The target is a thioesterase from Cyanophyceae: MRETWFIYPVQVYPQDTDYAGVAWHGSYIHWLERARVAWLQGRGLNFSDLVAAGCDLPVVDVAIRYYKPIFLGEEILVKARPRPRQGVRLVWDYELTRQAERVCTATVALAPLERSTGKLYRRLPDLLAQVLDA

The starting binder is a nanobody: EVQLVESGGGLVQPGRSLTLSCAASGFISSLDAMGWYRQAPGKQRELVALIIASYIKYADSVKGRFTISRDNAKNSIYLQMNSLRPEDTALYYCAKLTLAFTDPGDDYADYWGQGTQVTVSS

Folding the sequences together gives this model.
């Protein structure tokens, strides 16, 4: 059984919202990224080591489904987990909840690139594999 | 640094209730990711209840009987234990979690209390 969810709490601030106090779509992407980064850092990934190794982690696909609006002042739990890896592509599942109610789901895919060549790795770099395959 | 002190343990008869308390002291730290663990003699330490912000999870063996809660004003978390059984007998630990996973092992905790003994016996 894969590890269950990682919980990243978010407090919704005015800068996350439009004039009506409703979270705008870019805020969701930011929250997803923060949760993913926190997961990786908590598992021991040092991003400076990725930079030194010339490994980039571009996002290549984002899918978000909005069920309910999110408002200024709310606490949102960003639940995040990586899918079991198949090859070098990294896929993350997310559920955003408010008081246990699901308000959003998302999937984000990343394709690790070797910066010097601009090419996808043929095998996942050890730095990433140690964190993601453990 | 955080210091955690448990209290409220004791000897009780089966079917009775106890409330465990865990007070945090030292530099201010968030009680956002906390757990209650227990260890019976000769057993491995196991997670009993977990609280991460507003997320709460219980071990199957205690679900419906135990309730975790947090009081930020008192810098404390609690474990209300109802309908106690002999198999609940253990040393109970409060822990602050390093990683906010929904199924943490005890290696995910960076601060532990000393433990408080709960004994359920006739």
């Amino acid at each position: 059984m894969r590890e269950t969810w990682f919980i990243y709490p978010v407090q919704v601030y005015p800068q996350d919202t439009d004039y009506a106090g409703v979270a705008w779509h870019g805020s969701y992407i930011h929250w997803l990224e923060r949760a993913r980064v926190a997961w990786l850092q908590g598992r021991g990934l040092n991003f400076s080591d990725l930079v030194a190794a010339g490994c980039d982690l571009p996002v290549v696909d984002v899918a978000i489904r909005y069920y309910k609006p999110i408002f200024l002042g709310e606490e949102i739990l960003v639940k995040a987990r990586p899918r079991p890896r198949q090859g070098v592509r990294l896929v993350w599942d997310y559920e955003l909840t408010r008081q246990a109610e699901r308000v959003c789901t998302a999937t984000v895919a990343l394709a690790p690139l070797e910066r010097s060549t601009g090419k996808l790795y043929r095998r996942l770099p050890d730095l990433l594999a140690q964190v993601l395959d453990a | 640094e955080v210091q955690l002190v448990e209290s409220g343990g004791g000897l009780v008869q089966p079917g009775r209730s106890l409330t465990l308390s865990c007070a945090a002291s030292g530099f201010i730290s968030s009680l956002d990711a906390m757990g209650w663990y227990r260890q019976a003699p000769g057993k491995q330490r196991e997670l009993v209840a977990l609280i991460i912000a507003s997320y709460i999870k219980y071990a199957d063996s205690v679900k419906g009987r135990f309730t975790i809660s947090r009081d930020n004003a008192k810098n404390s978390i609690y474990l209300q234990m109802n309908s106690l059984r002999p198999e609940d007998t253990a040393l109970y630990y409060c822990a602050k979690l390093t990683l906010a996973f929904t199924d943490p092992g005890d290696d995910y905790a960076d601060y532990w209390g000393q433990g408080t003994q709960v004994t359920v016996s006739s």

The site comprises target strand residues F6, I7, P9, E75 and L77, helix residues W39, G42 and R43, and loop residues R2, T4 and W5. The binder meets it with CDR2 (around positions 52 to 55) and CDR3 (around 99 to 105), numbered sequentially rather than by an antibody scheme. All structures and binding outcomes here are computed predictions, not measurements. Each step mutates the parent sequence, the best binder so far.

Step 1 combines Y to P at position 55 with A to L at position 100. Y55 rests against target I7, and A100 forms a backbone hydrogen bond with it. The pair comes out far behind in the prediction. No reliable pose emerges, and neither mutation can be blamed alone.

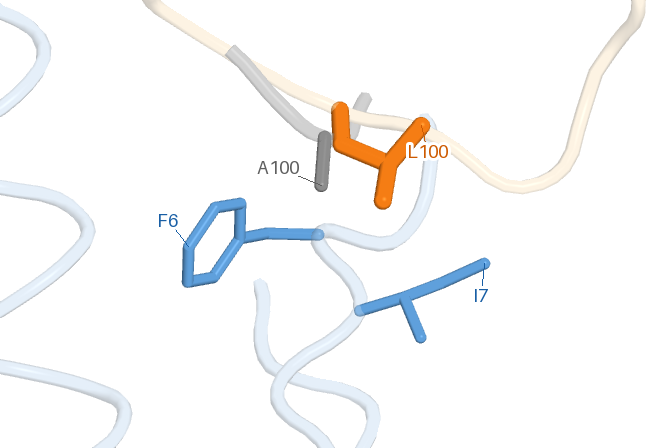
A to L at position 100 beside target F6 and I7, with the old side chain gray, the new one orange and target residues blue. Dashes in these pictures mark polar contacts in a single prediction; some don't hold up in repeat predictions, and the text doesn't count them.

Step 2 is I to V at position 52, where isoleucine contacts target I7. This is expected to reduce affinity. The binder's placement becomes uncertain, perhaps because the shorter valine covers that nonpolar patch less well.

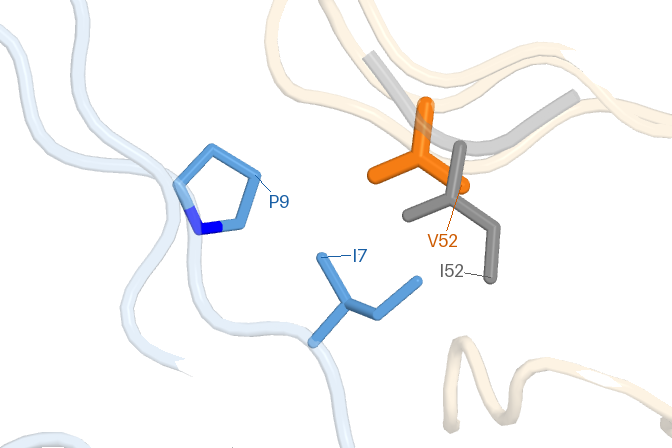
I to V at position 52, with target I7 and P9.

Step 3 pairs F to R at position 101 with D to S at position 103. F101 lies against target F6, W39 and R43, while D103 grazes target T4. The change is predicted to be strongly deleterious. No convincing complex forms, possibly because arginine brings a positive charge toward nonpolar rings and R43, though the serine may contribute.

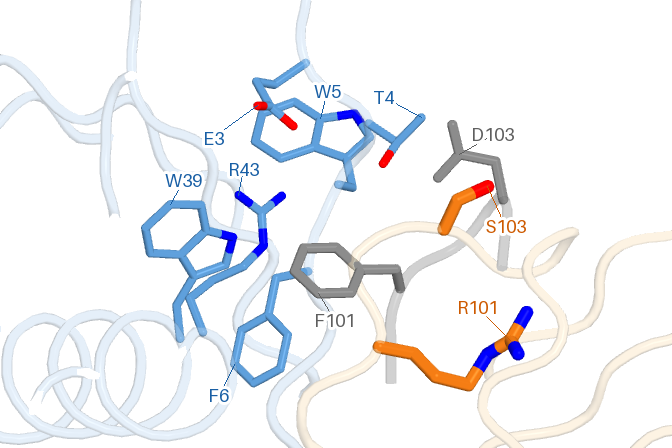
F to R at position 101 and D to S at position 103, with target T4, F6, W39 and R43.

Step 4 makes F to N at position 101 and T to I at position 102. Next to F101 and its aromatic contacts, T102 hydrogen bonds to the backbone of target W5 and touches W5 and I7. Predicted affinity falls sharply. The pose is unresolved, and losing either the ring or the threonine hydroxyl could be responsible.

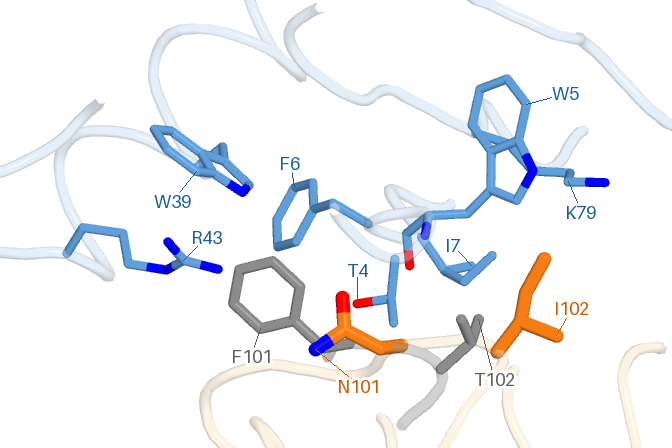
F to N at position 101 and T to I at position 102, with target W5, F6, I7 and W39.

Step 5 is S to D at position 54, whose serine hydrogen bonds to target E75. The mutation is predicted to be neutral, so the parent sequence stays. The binder shifts, with D54 bonding to the backbone of target Q99 and A100. Binder S30 takes over the E75 bond, and binder L31 replaces A53 against target P9, so gains may offset losses.

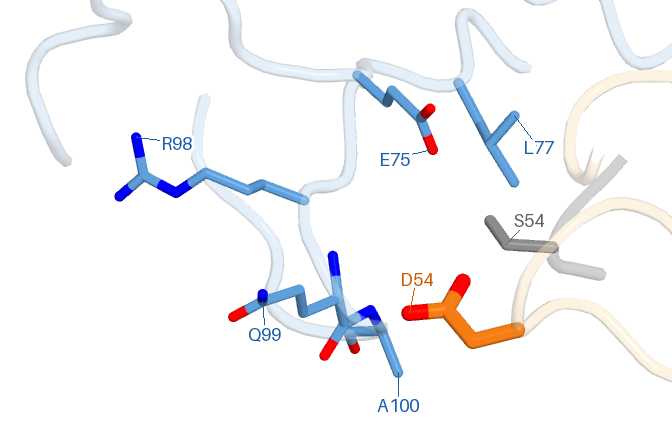
S to D at position 54, with target E75, Q99 and A100.

Step 6 joins F to I at position 101 with T to D at position 102. The old phenylalanine contacts target F6, W39 and R43, and the threonine target W5 and I7. This design comes out ahead in the prediction and becomes the parent sequence. I101 sits against target W5 and F6, and D102 keeps the threonine's contacts. Binder Y55 now reaches target L77, and binder L99 gains target F6 and R43. This broader packing may explain the gain, which cannot be assigned to either mutation.

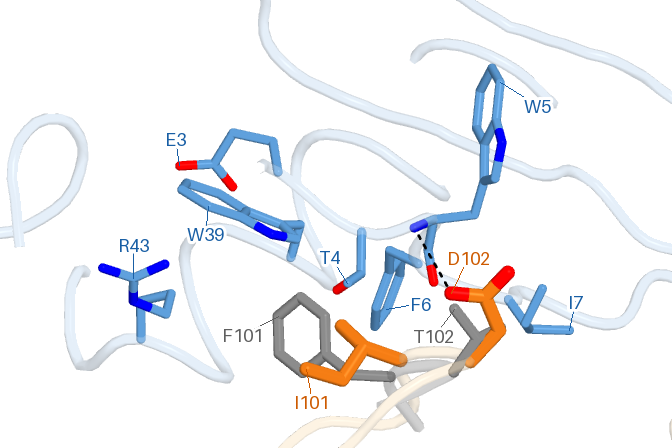
F to I at position 101 and T to D at position 102, with target W5, F6, I7 and W39.

Step 7 is L to R at position 99, where leucine nestles among target F6, W39, G42 and R43. The mutation is predicted to be deleterious. R99 retains only R43 of these partners, so lost nonpolar packing and repulsion between like charges are the likely costs.

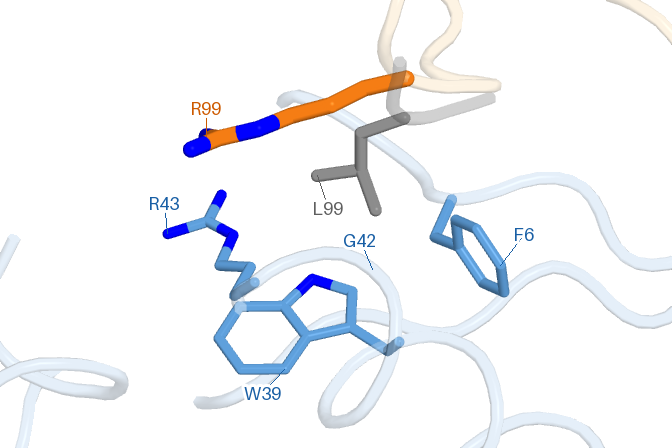
L to R at position 99, with target F6, W39, G42 and R43.

Step 8 introduces I to W at position 101 and D to W at position 102. I101 touches target W5 and F6, and D102 bonds to the W5 backbone. A large loss of affinity is expected. No dependable pose is found, suggesting that two bulky indoles do not fit so near the target backbone.

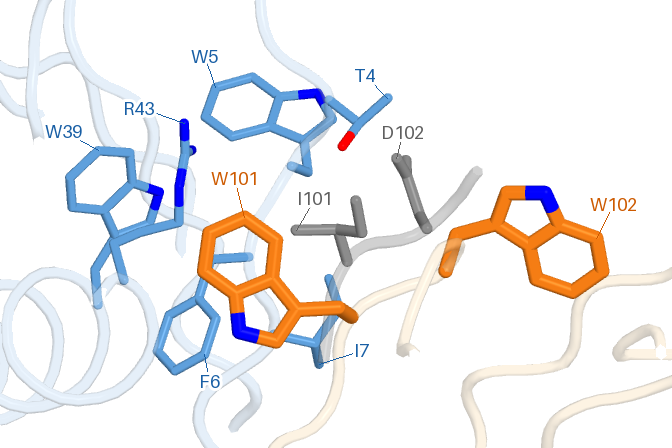
I to W at position 101 and D to W at position 102, with target W5, F6 and I7.

Step 9 combines Y to F at position 55 with L to M at position 99. Y55 contacts target I7 and L77, and L99 target F6, W39, G42 and R43. The pair is expected to enhance affinity, and both mutations are carried forward. M99 keeps the leucine's partners, F55 only brushes the tyrosine's, and binder D103 loses a salt bridge to target R2. Flexible methionine might fit more comfortably, but the contacts do not explain the gain.

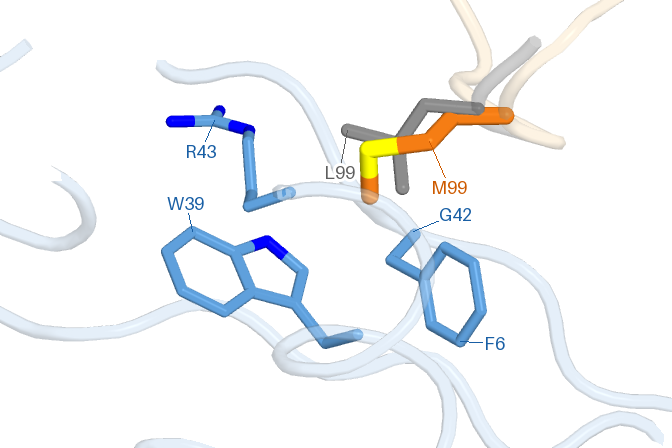
L to M at position 99, with target F6, W39, G42 and R43.

Step 10 is F to R at position 55, replacing a ring in light contact with target I7 and L77. It comes out far behind in the prediction. R55 merely skims L77, and binder D102 loses a hydrogen bond to the target W5 backbone. A charge probably suits this nonpolar surface poorly.

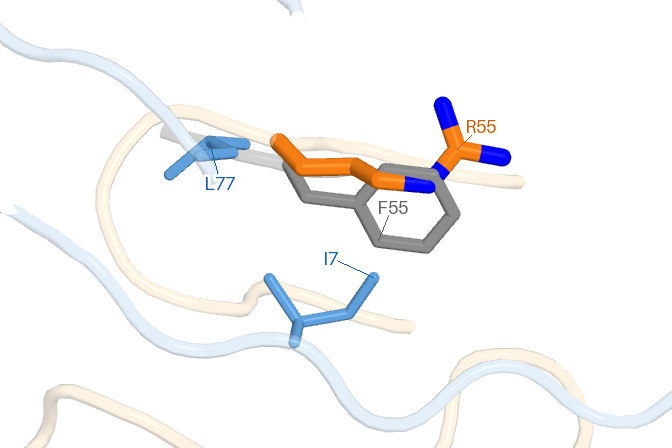
F to R at position 55, with target I7 and L77.

Step 11 is A to V at position 100, whose backbone pairs with target I7. This is predicted to be strongly deleterious. Valine keeps that bond and adds packing against I7, but binder D102 loses a hydrogen bond to target W5 and its packing on W5 and I7. In this parent sequence, the branched side chain seems to displace the neighboring stretch of CDR3.

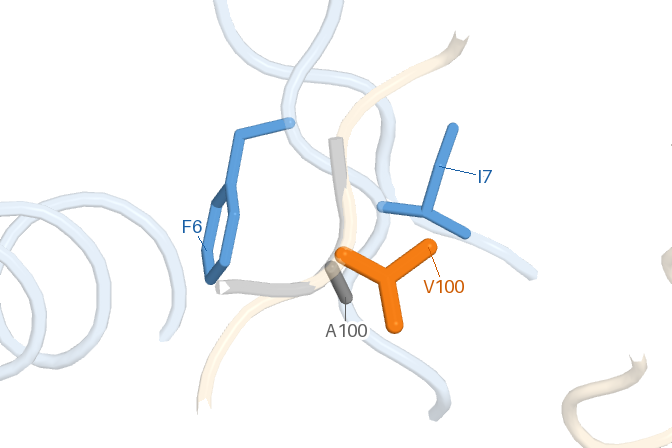
A to V at position 100, with target F6 and I7.

Step 12 is I to F at position 101, where isoleucine currently touches target T4 and F6. The mutation is predicted to be beneficial and enters the parent sequence. The restored phenylalanine contacts target F6 and W39, probably because its ring reaches across this aromatic patch better than isoleucine does.

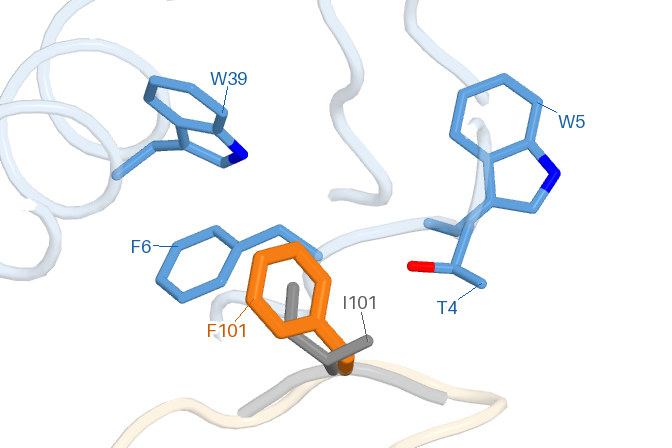
I to F at position 101, with target T4, F6 and W39.

Step 13 pairs F to P at position 101 with G to A at position 105. F101 leans on target F6 and W39, and G105 grazes target R2. Affinity is expected to drop steeply. The binder finds no settled placement. Proline removes the aromatic ring and constrains the backbone, a plausible cause, although losing glycine could also restrict the loop.

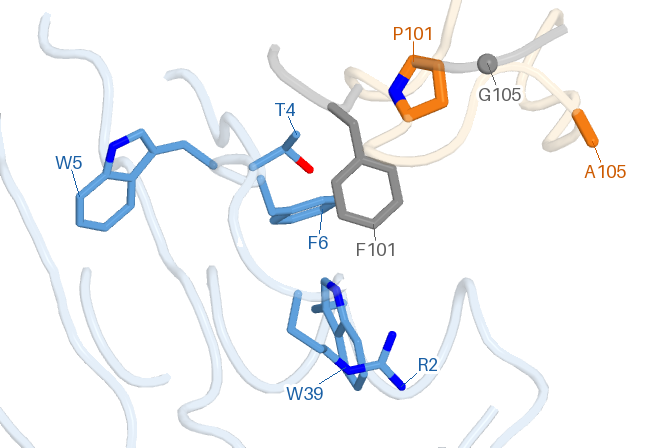
F to P at position 101 and G to A at position 105, with target R2, F6 and W39.

Step 14 makes S to D at position 54 and P to L at position 104. S54 bonds to target E75, and P104 lightly touches target R2. The design comes out about level in the prediction and is not kept. D54 bonds to the backbone of target Q99, while L104 has no lasting contact. Binder S30 and L31 again pick up target E75 and P9, apparently compensating.

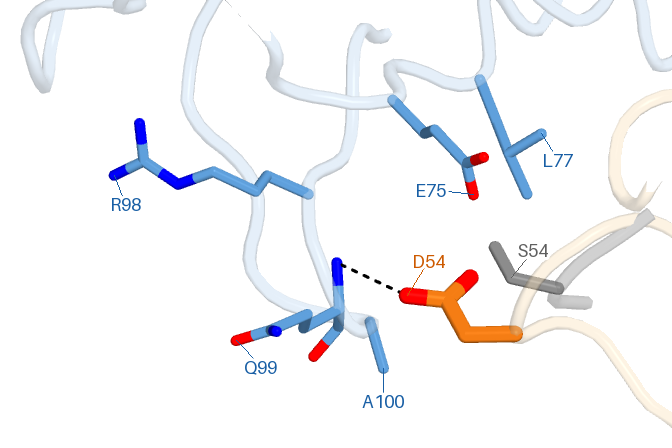
S to D at position 54, with target E75 and Q99.

Step 15 brings A to Y at position 100 and F to Y at position 101. The alanine pairs with the backbone of target I7, and the phenylalanine meets target F6 and W39. The prediction puts this design far behind. There is no trustworthy pose, and crowding at 100 or burial of a hydroxyl at 101 could be the reason.

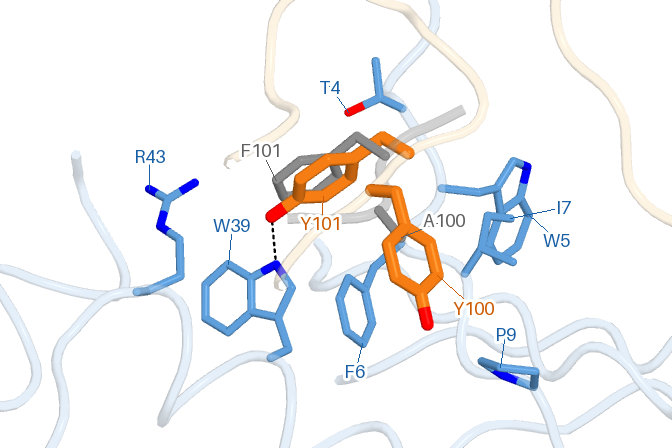
A to Y at position 100 and F to Y at position 101, with target F6, I7 and W39.

Step 16 revisits A to V at position 100, where alanine still bonds to target I7 but now neighbors binder F101. It is predicted to be neutral, and alanine stays. Valine again adds packing on I7, but binder D102 keeps its contacts, which may explain the milder result. Binder I52 moves from target I7 to P9, and binder S30 replaces S54 at target E75.

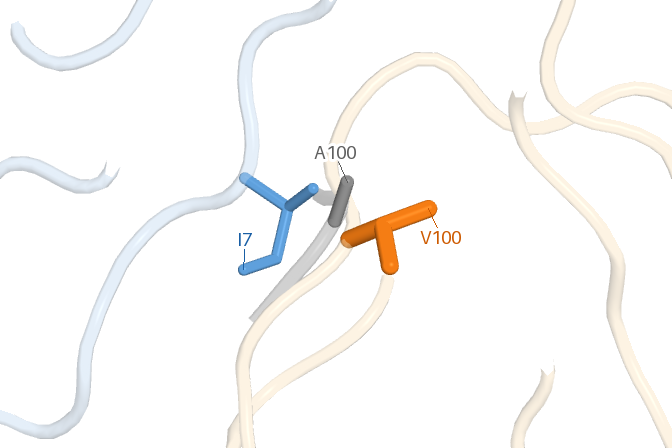
A to V at position 100, with target I7.

The best design overall comes from step 12: EVQLVESGGGLVQPGRSLTLSCAASGFISSLDAMGWYRQAPGKQRELVALIIASFIKYADSVKGRFTISRDNAKNSIYLQMNSLRPEDTALYYCAKLTMAFDDPGDDYADYWGQGTQVTVSS

It carries Y to F at position 55, L to M at position 99 and T to D at position 102. It comes out far ahead of the start in the prediction, with moderate confidence in the modeled interface.

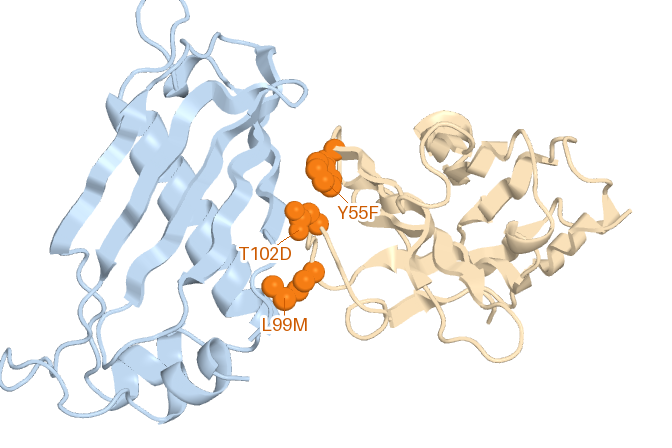
The final complex, with the target pale blue, the binder pale orange and side chains that differ from the start as orange spheres.

For this target, the predictions favor a CDR3 whose backbone pairs with target I7 and W5 through positions 100 and 102. Position 100 is best kept small, since valine is at most tolerated, and the leading design has aspartate at 102, though it is never tested alone. Position 99 suits a nonpolar chain such as methionine or leucine against target F6 and the helix, and 101 favors phenylalanine against target F6 and W39. In CDR2, isoleucine at 52 and an aromatic ring at 55 cover target I7, while 54 accepts serine or aspartate. The predictions argue against arginine at 55 or 99 and, from paired mutations only, against proline at 55 or 101, strongly polar residues at 101, and extra bulk across 100 to 102.